The target is a DUF1507 family protein from Liquorilactobacillus.

Target sequence: MLKENSLLKRYVLLVLETLELKYLYDIIALVKKGAEIMRESVSREEVLNALAKDAEKIQALLDKQRNLLCLSQCPAFEEVADTQLYGFSKEVHLAQSCGLISGKEGQEIIKNLEHILSDIYVTAGEDK

Starting binder: MTLKEFDELLRRLGFKTEEQRLRALALDAAVALAKGIEDPEEILRFAAEETEEWARERGRYPAQ

Modelled complex:
């Protein structure tokens, strides 16, 4: 909940709505402001809840992709899973860098999602 | 690495929309800033290096 309503998330969404990638310096300035606000106003509990919610959304997305795609589109599924895991991993690393979770906690959170997505992939293959 | 080159790297890795690529850049920049990297060109280099390493571990990055 808070991760999706966090000031950092709001600044990321603003960047996505108002700036093109060619405006690198403007993007970084907005992210910098968001990171400062995050360090000042976001608690450990809020971050953990936001990460858990993001993981649930990613799981639901990949479950839907499995149900909508035949196994002949496994490269598309893997690509979606990989790009979602990339973003999630960076969210976890950010929380670690802000001192809100430990490195061990972050590794475990990422590993848990990887395991969940791997299970979705394996069961898609078994339905053949 | 230029911003265009980084954008093309992300396209090859499956970040199909501009929104996805902007989000990836924003998250990489946030991590870099949290680590004390503040120069925009260094942040882009950090983002590119992290993305290439991630792609290599997944076996999706083309052979160098």
């Amino acid at each position: 909940m808070l991760k999706e309503n966090s000031l950092l998330k709001r600044y990321v969404l603003l960047v996505l709505e108002t700036l093109e990638l060619k405006y690198l310096y403007d993007i970084i300035a907005l992210v910098k402001k968001g990171a400062e606000i995050m360090r000042e106003s976001v608690s450990r509990e809020e971050v953990l809840n936001a990460l858990a919610k993001d993981a649930e959304k990613i799981q639901a997305l990949l479950d839907k992709q499995r149900n909508l795609l035949c196994l002949s589109q496994c490269p598309a599924f893997e690509e979606v899973a990989d790009t979602q895991l990339y973003g999630f991993s960076k969210e976890v690393h950010l929380a670690q860098s802000c001192g809100l979770i430990s490195g061990k906690e972050g590794q475990e959170i990422i590993k848990n999602l990887e395991h969940i997505l791997s299970d979705i992939y394996v069961t898609a293959g078994e339905d053949k | 690495m230029t911003l265009k080159e980084f954008d093309e790297l992300l396209r090859r890795l499956g970040f199909k929309t501009e929104e996805q690529r902007l989000r990836a850049l924003a998250l990489d920049a946030a991590v870099a800033l949290a680590k004390g990297i503040e120069d925009p060109e260094e942040i882009l280099r950090f983002a590119a290096e992290e993305t290439e390493e991630w792609a290599r571990e997944r076996g999706r990055y083309p052979a160098q």

All structures and binding outcomes here are computer predictions, not measurements.

What happens when the binder takes G14N/L22F/A26I, one edit in a loop and two in helix 2?

Result: Predicted binding is reduced. N14 and I26 make closer contact with target E79 and V31, respectively, but F22 trades leucine's packing on target L16 and L21 for V12. Binder L3 also changes partners, suggesting that the added bulk shifts the fit.

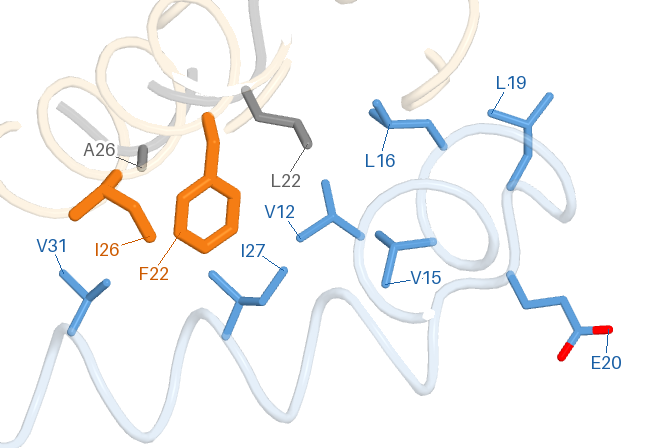
L22F/A26I near target V12, L16 and V31, with old side chains gray, new ones orange and target residues blue. Each close-up shows one of several predicted models, with close polar atoms joined by dashes; only those that persist from model to model count as bonds in the text.

How does the starting design respond to R23Y/L33Y/P40F, which adds aromatic rings to helices 2 and 3?

Result: Predicted affinity is much lower. Binder L33 originally lies against target V31 and K32, and P40 against Y25 and I28, while R23 only grazes L16. The rings may crowd these sites, but the variant cannot be placed reliably.

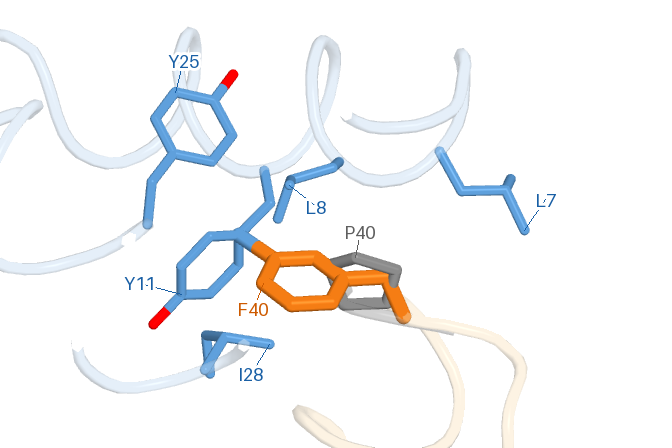
P40F with target Y25 and I28.

What about F15W/E41A/L44M, in the first loop and helix 3?

Result: Predicted binding is reduced. In the starting binder, F15 meets target T83 and Y86, L44 meets L24, and E41 brushes Y25. Larger tryptophan or more flexible methionine may fit less neatly, although the new contacts are uncertain.

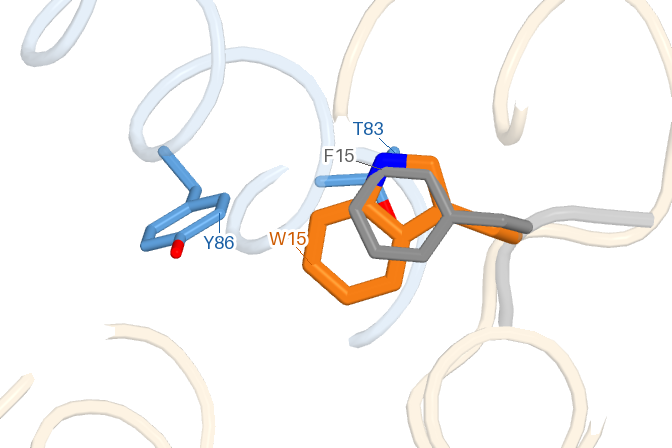
F15W with target T83 and Y86.

What follows from G14L/L27M/A29L, in the first loop and helix 2?

Result: These edits are expected to reduce affinity greatly, and no dependable complex emerges. Binder L27 starts against target G87, K90 and E91, and little A29 against V31. Leucine could overfill the alanine site, or restrict a loop that glycine leaves flexible.

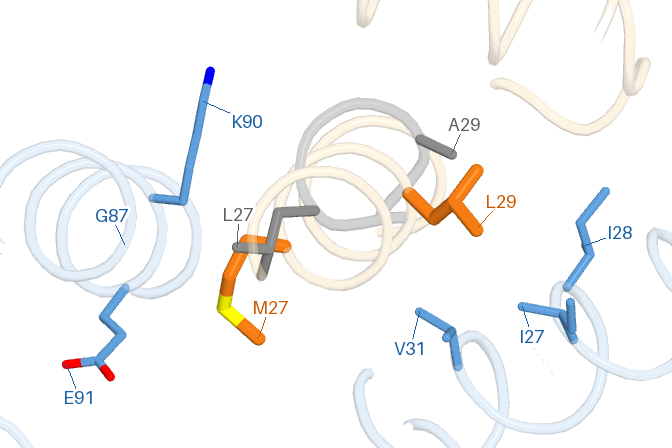
L27M/A29L with target V31, G87, K90 and E91.

How does L22W/A30F/W54D fare, adding aromatics to helix 2 and removing one from helix 3?

Result: Predicted binding is sharply reduced, with the new arrangement unresolved. Binder W54 originally covers target D82 and Y86, so aspartate would remove a broad surface and bring like charges together. W22 and F30 may also crowd target L16 and L94.

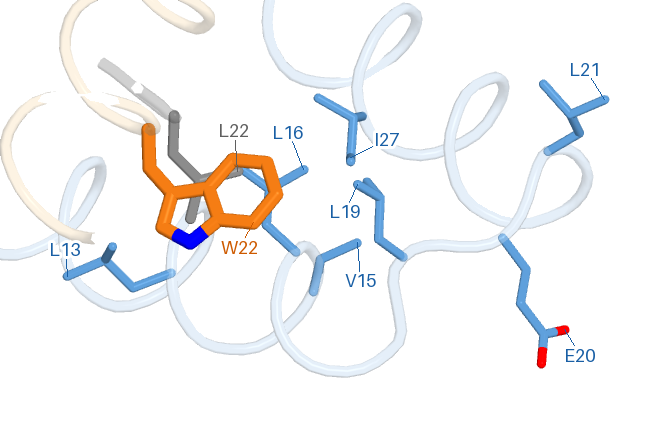
L22W with target L16, L21 and I27.

What does E18Y/A34L/I43Y do in helices 2 and 3?

Result: Predicted affinity is far lower. Before editing, binder A34 sits against target S97 and I43 against I28, while E18 skims E20 and L21. Every replacement is larger, so crowding is plausible, though there is no trustworthy structure to confirm it.

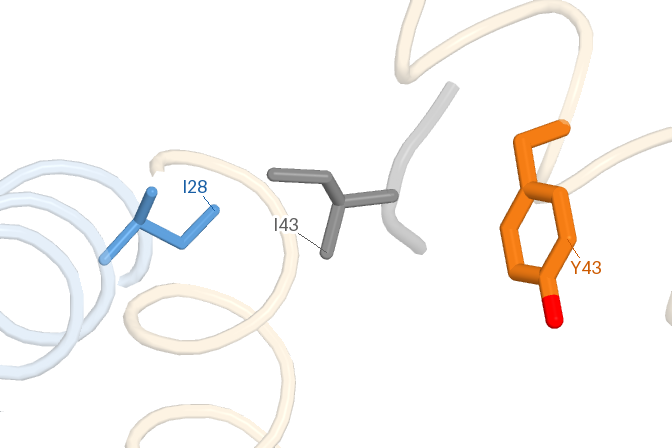
I43Y beside target I28, with the variant laid onto the earlier design's pose.

What if helix 2 takes L27T/V31F and helix 3 takes R58D?

Result: Predicted binding is greatly reduced, and the binder's placement is uncertain. Threonine offers less nonpolar surface to target G87, K90 and E91, and phenylalanine needs more room beside H93 and L94. Binder R58 originally touches target D82, which might repel an aspartate.

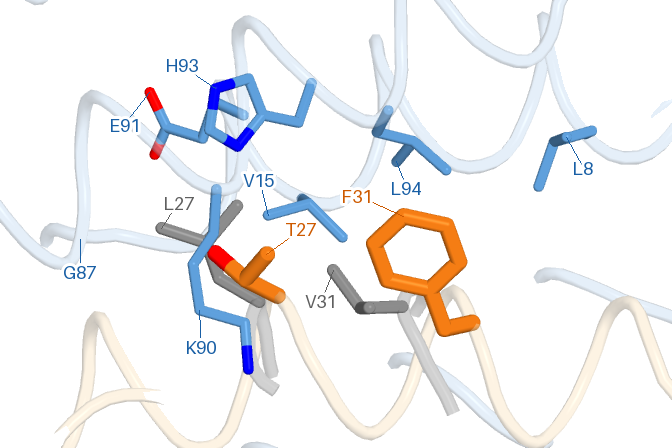
L27T/V31F with target G87, K90, E91, H93 and L94.

What is the effect of G14A/E19V/L44I, spread over the first loop and helices 2 and 3?

Result: Predicted affinity is much lower. Originally, binder G14 hardly reaches target E79 and T83, E19 rests on L16, and L44 on L24. Valine and isoleucine branch near the backbone and may suit these helices less, but without a reliable complex the cause stays open.

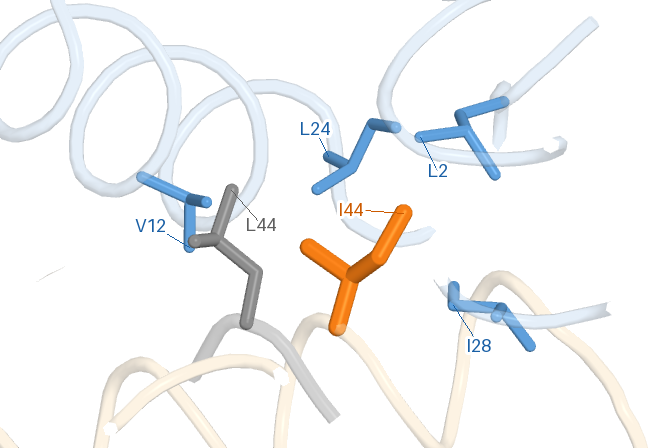
L44I with target L24 and I28.

How about V31A/I43K/E50R, trimming helix 2 and adding positive charge to helix 3?

Result: This combination is expected to reduce affinity strongly, and its contacts cannot be assigned. Arginine would replace binder E50's salt bridge to target K90 with likely repulsion. Lysine brings charge to nonpolar target I28, and alanine offers less packing against target H93 and L94.

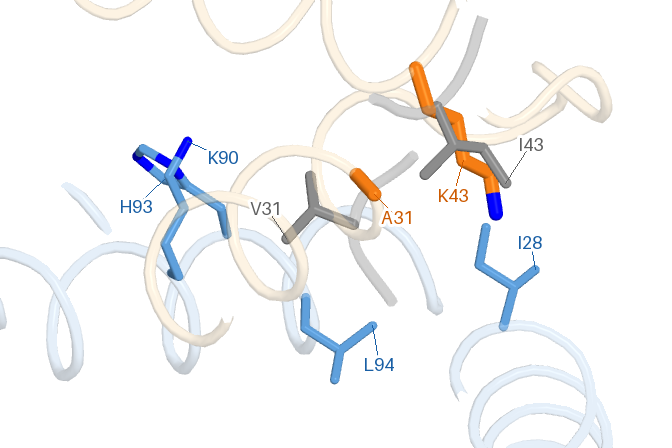
V31A/I43K near target I28, H93 and L94, with the variant superimposed on the earlier pose.

What comes of E18I/D28G/R60N, in helix 2 and the tail loop?

Result: Predicted binding is reduced. Binder D28 originally hydrogen-bonds to target Y86 and forms a salt bridge with K90, while binder R60 pairs with target D82. Neutral replacements cannot keep those salt bridges, which may explain the decline, though the new geometry is unclear.

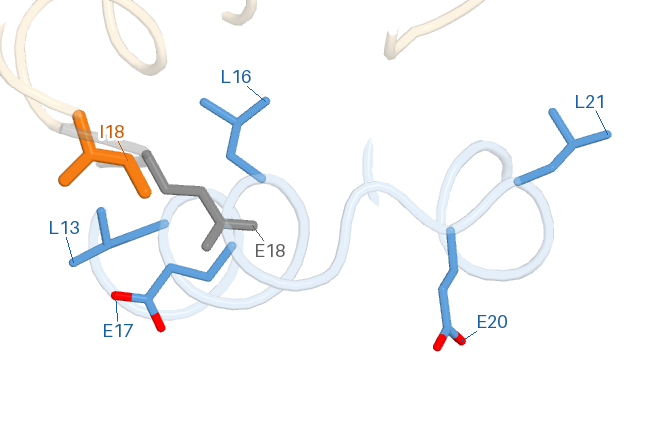
E18I with target E20 and L21.

How does L13Y/E41K/L44G, in helices 1 and 3, compare with the starting design?

Result: Predicted affinity is far lower, and the binder finds no clear placement. Its original L13 and E41 scarcely contact the target, whereas L44 leans on target L24. Glycine removes that side chain and may also loosen the helix.

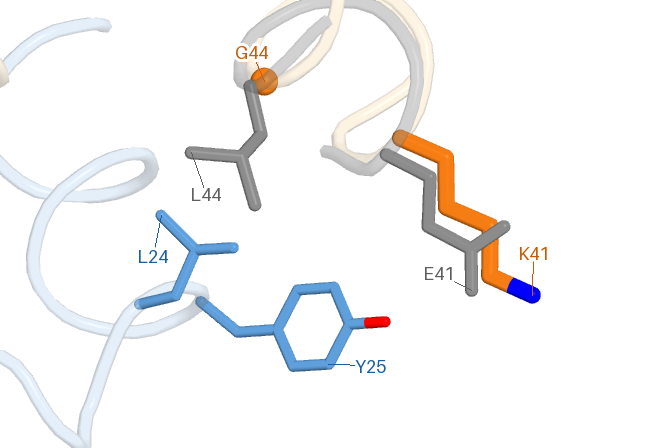
L44G/E41K near target L24 and Y25, with the variant overlaid on the earlier pose.

What happens with D7E/L13V/L27A, in helices 1 and 2?

Result: Predicted binding is reduced, so the start remains the best design so far. Binder D7 originally touches target L21, and L27 spans target G87, K90 and E91. Alanine probably covers less of that surface, but the uncertain structure cannot single out an edit.

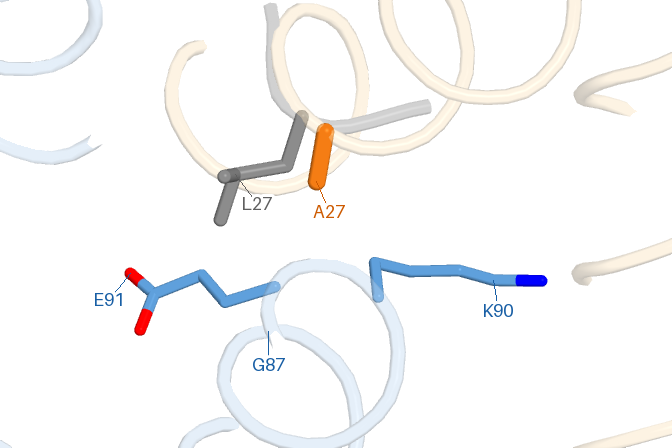
L27A with target G87, K90 and E91.

What does K4E/E19R/T51V, one edit in each helix, bring?

Result: Predicted binding is greatly improved, and all three edits carry forward. V51 replaces threonine's hydrogen bond to target Y86 with packing, suggesting that this ring suits a nonpolar neighbor of similar size. Binder R19 rests on target L16 as glutamate does, and binder position 4 has no lasting contact either way. The charge reversals could still matter, so the credit cannot be divided.

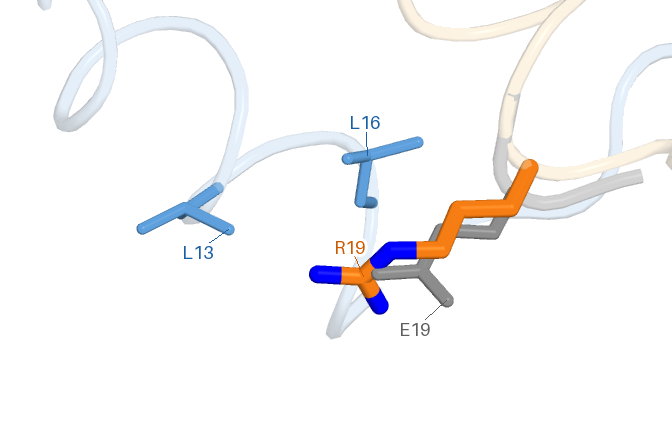
E19R with target L13 and L16.

Building on that design, what do the loop edits K16R/Y61K/A63L do?

Result: Predicted affinity is higher, making this the best design so far. Binder K16 only grazes target E79 in the preceding design, whereas R16 packs against it and forms a salt bridge, perhaps helped by arginine's broader charged group. Binder R58 also switches its salt bridge from target E114 to D82, while L22 loses target L21. Positions 61 and 63 have no steady contacts before or after, though indirect effects are possible.

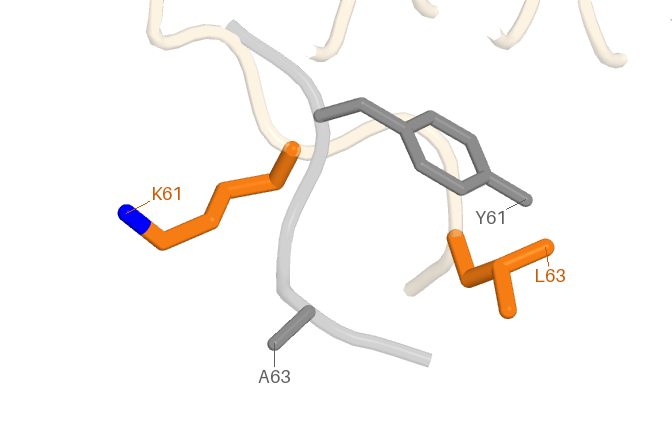
A63L/Y61K, with the old binder laid onto the new pose and no target residue near enough to draw.

How does this design respond to D7E/F15I/L25F, in helix 1, the first loop and helix 2?

Result: Predicted binding is sharply reduced, and the edits are dropped. Beforehand, binder D7 contacts target L21, F15 contacts T83 and Y86, and L25 contacts I27. Removing one ring and adding another might leave a gap and a clash, but the resulting complex is too uncertain to tell.

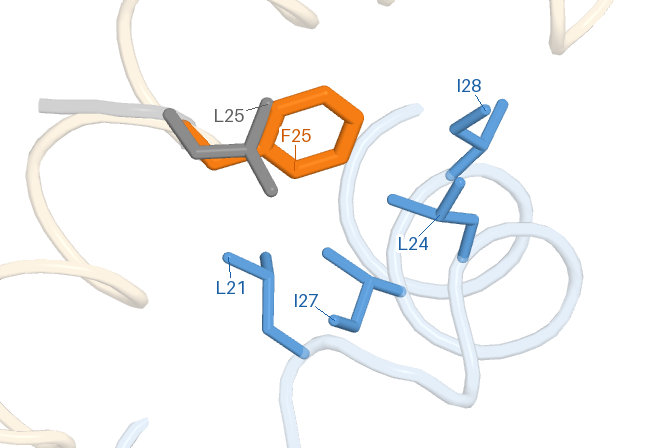
L25F with target L21, L24, I27 and I28.

And L3F/E38T/R60I, in helix 1 and two loops?

Result: Predicted affinity is lower than for the best design so far. F3 loses leucine's hold on target L21, K22 and L24, and binder D7 and E18 also lose interactions with L21. T38 gives up a marginal contact with target K32. Gains elsewhere, including I60 against target D82, apparently do not compensate.

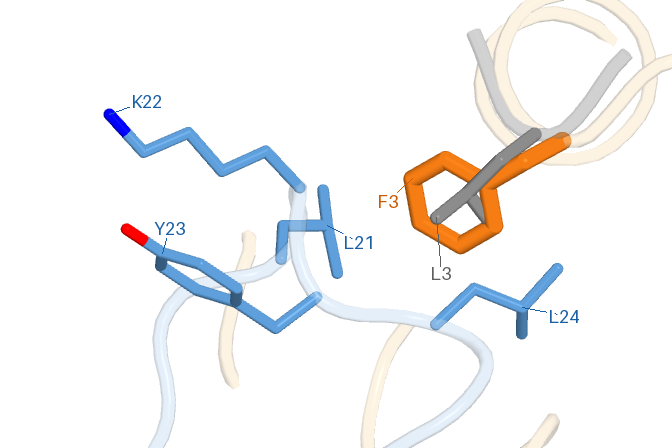
L3F with target L21, K22, Y23 and L24.

The best design overall carries K4E/K16R/E19R/T51V/Y61K/A63L, with a confidently modelled interface and much higher predicted affinity than the start.

Final binder: MTLEEFDELLRRLGFRTERQRLRALALDAAVALAKGIEDPEEILRFAAEEVEEWARERGRKPLQ

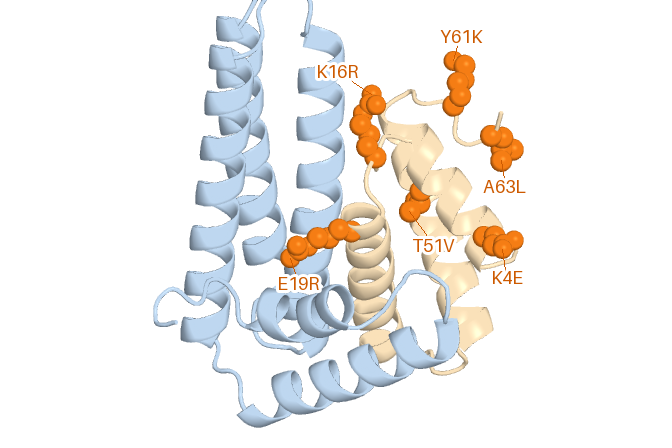
The final complex, with the target pale blue, the binder pale orange and side chains differing from the start as orange spheres.

Against this target, the predictions favor aliphatic side chains of modest size along the surface from V15 to K32. Binder L3 covers target L21 and L24, L22 and L25 meet I27, A29 and L33 meet V31, and P40, I43 and L44 share L24 and I28. Binder L27, A30 and V31 similarly cover the target helix from G87 to L94.

Around target Y86, they favor aromatic binder F15 and W54, small nonpolar A24 and V51, and a hydrogen bond from D28. Complementary charges complete the interface: binder R16, R58 and R23 pair with target E79, D82 and E91, respectively, and binder D28 and E50 with target K90.

The predictions disfavor variants that put aromatic rings at the aliphatic contacts, shrink binder L27 or L44, or remove or reverse the paired charges. Because every variant combines edits, these preferences are inferred from patterns, and none is established for a single position.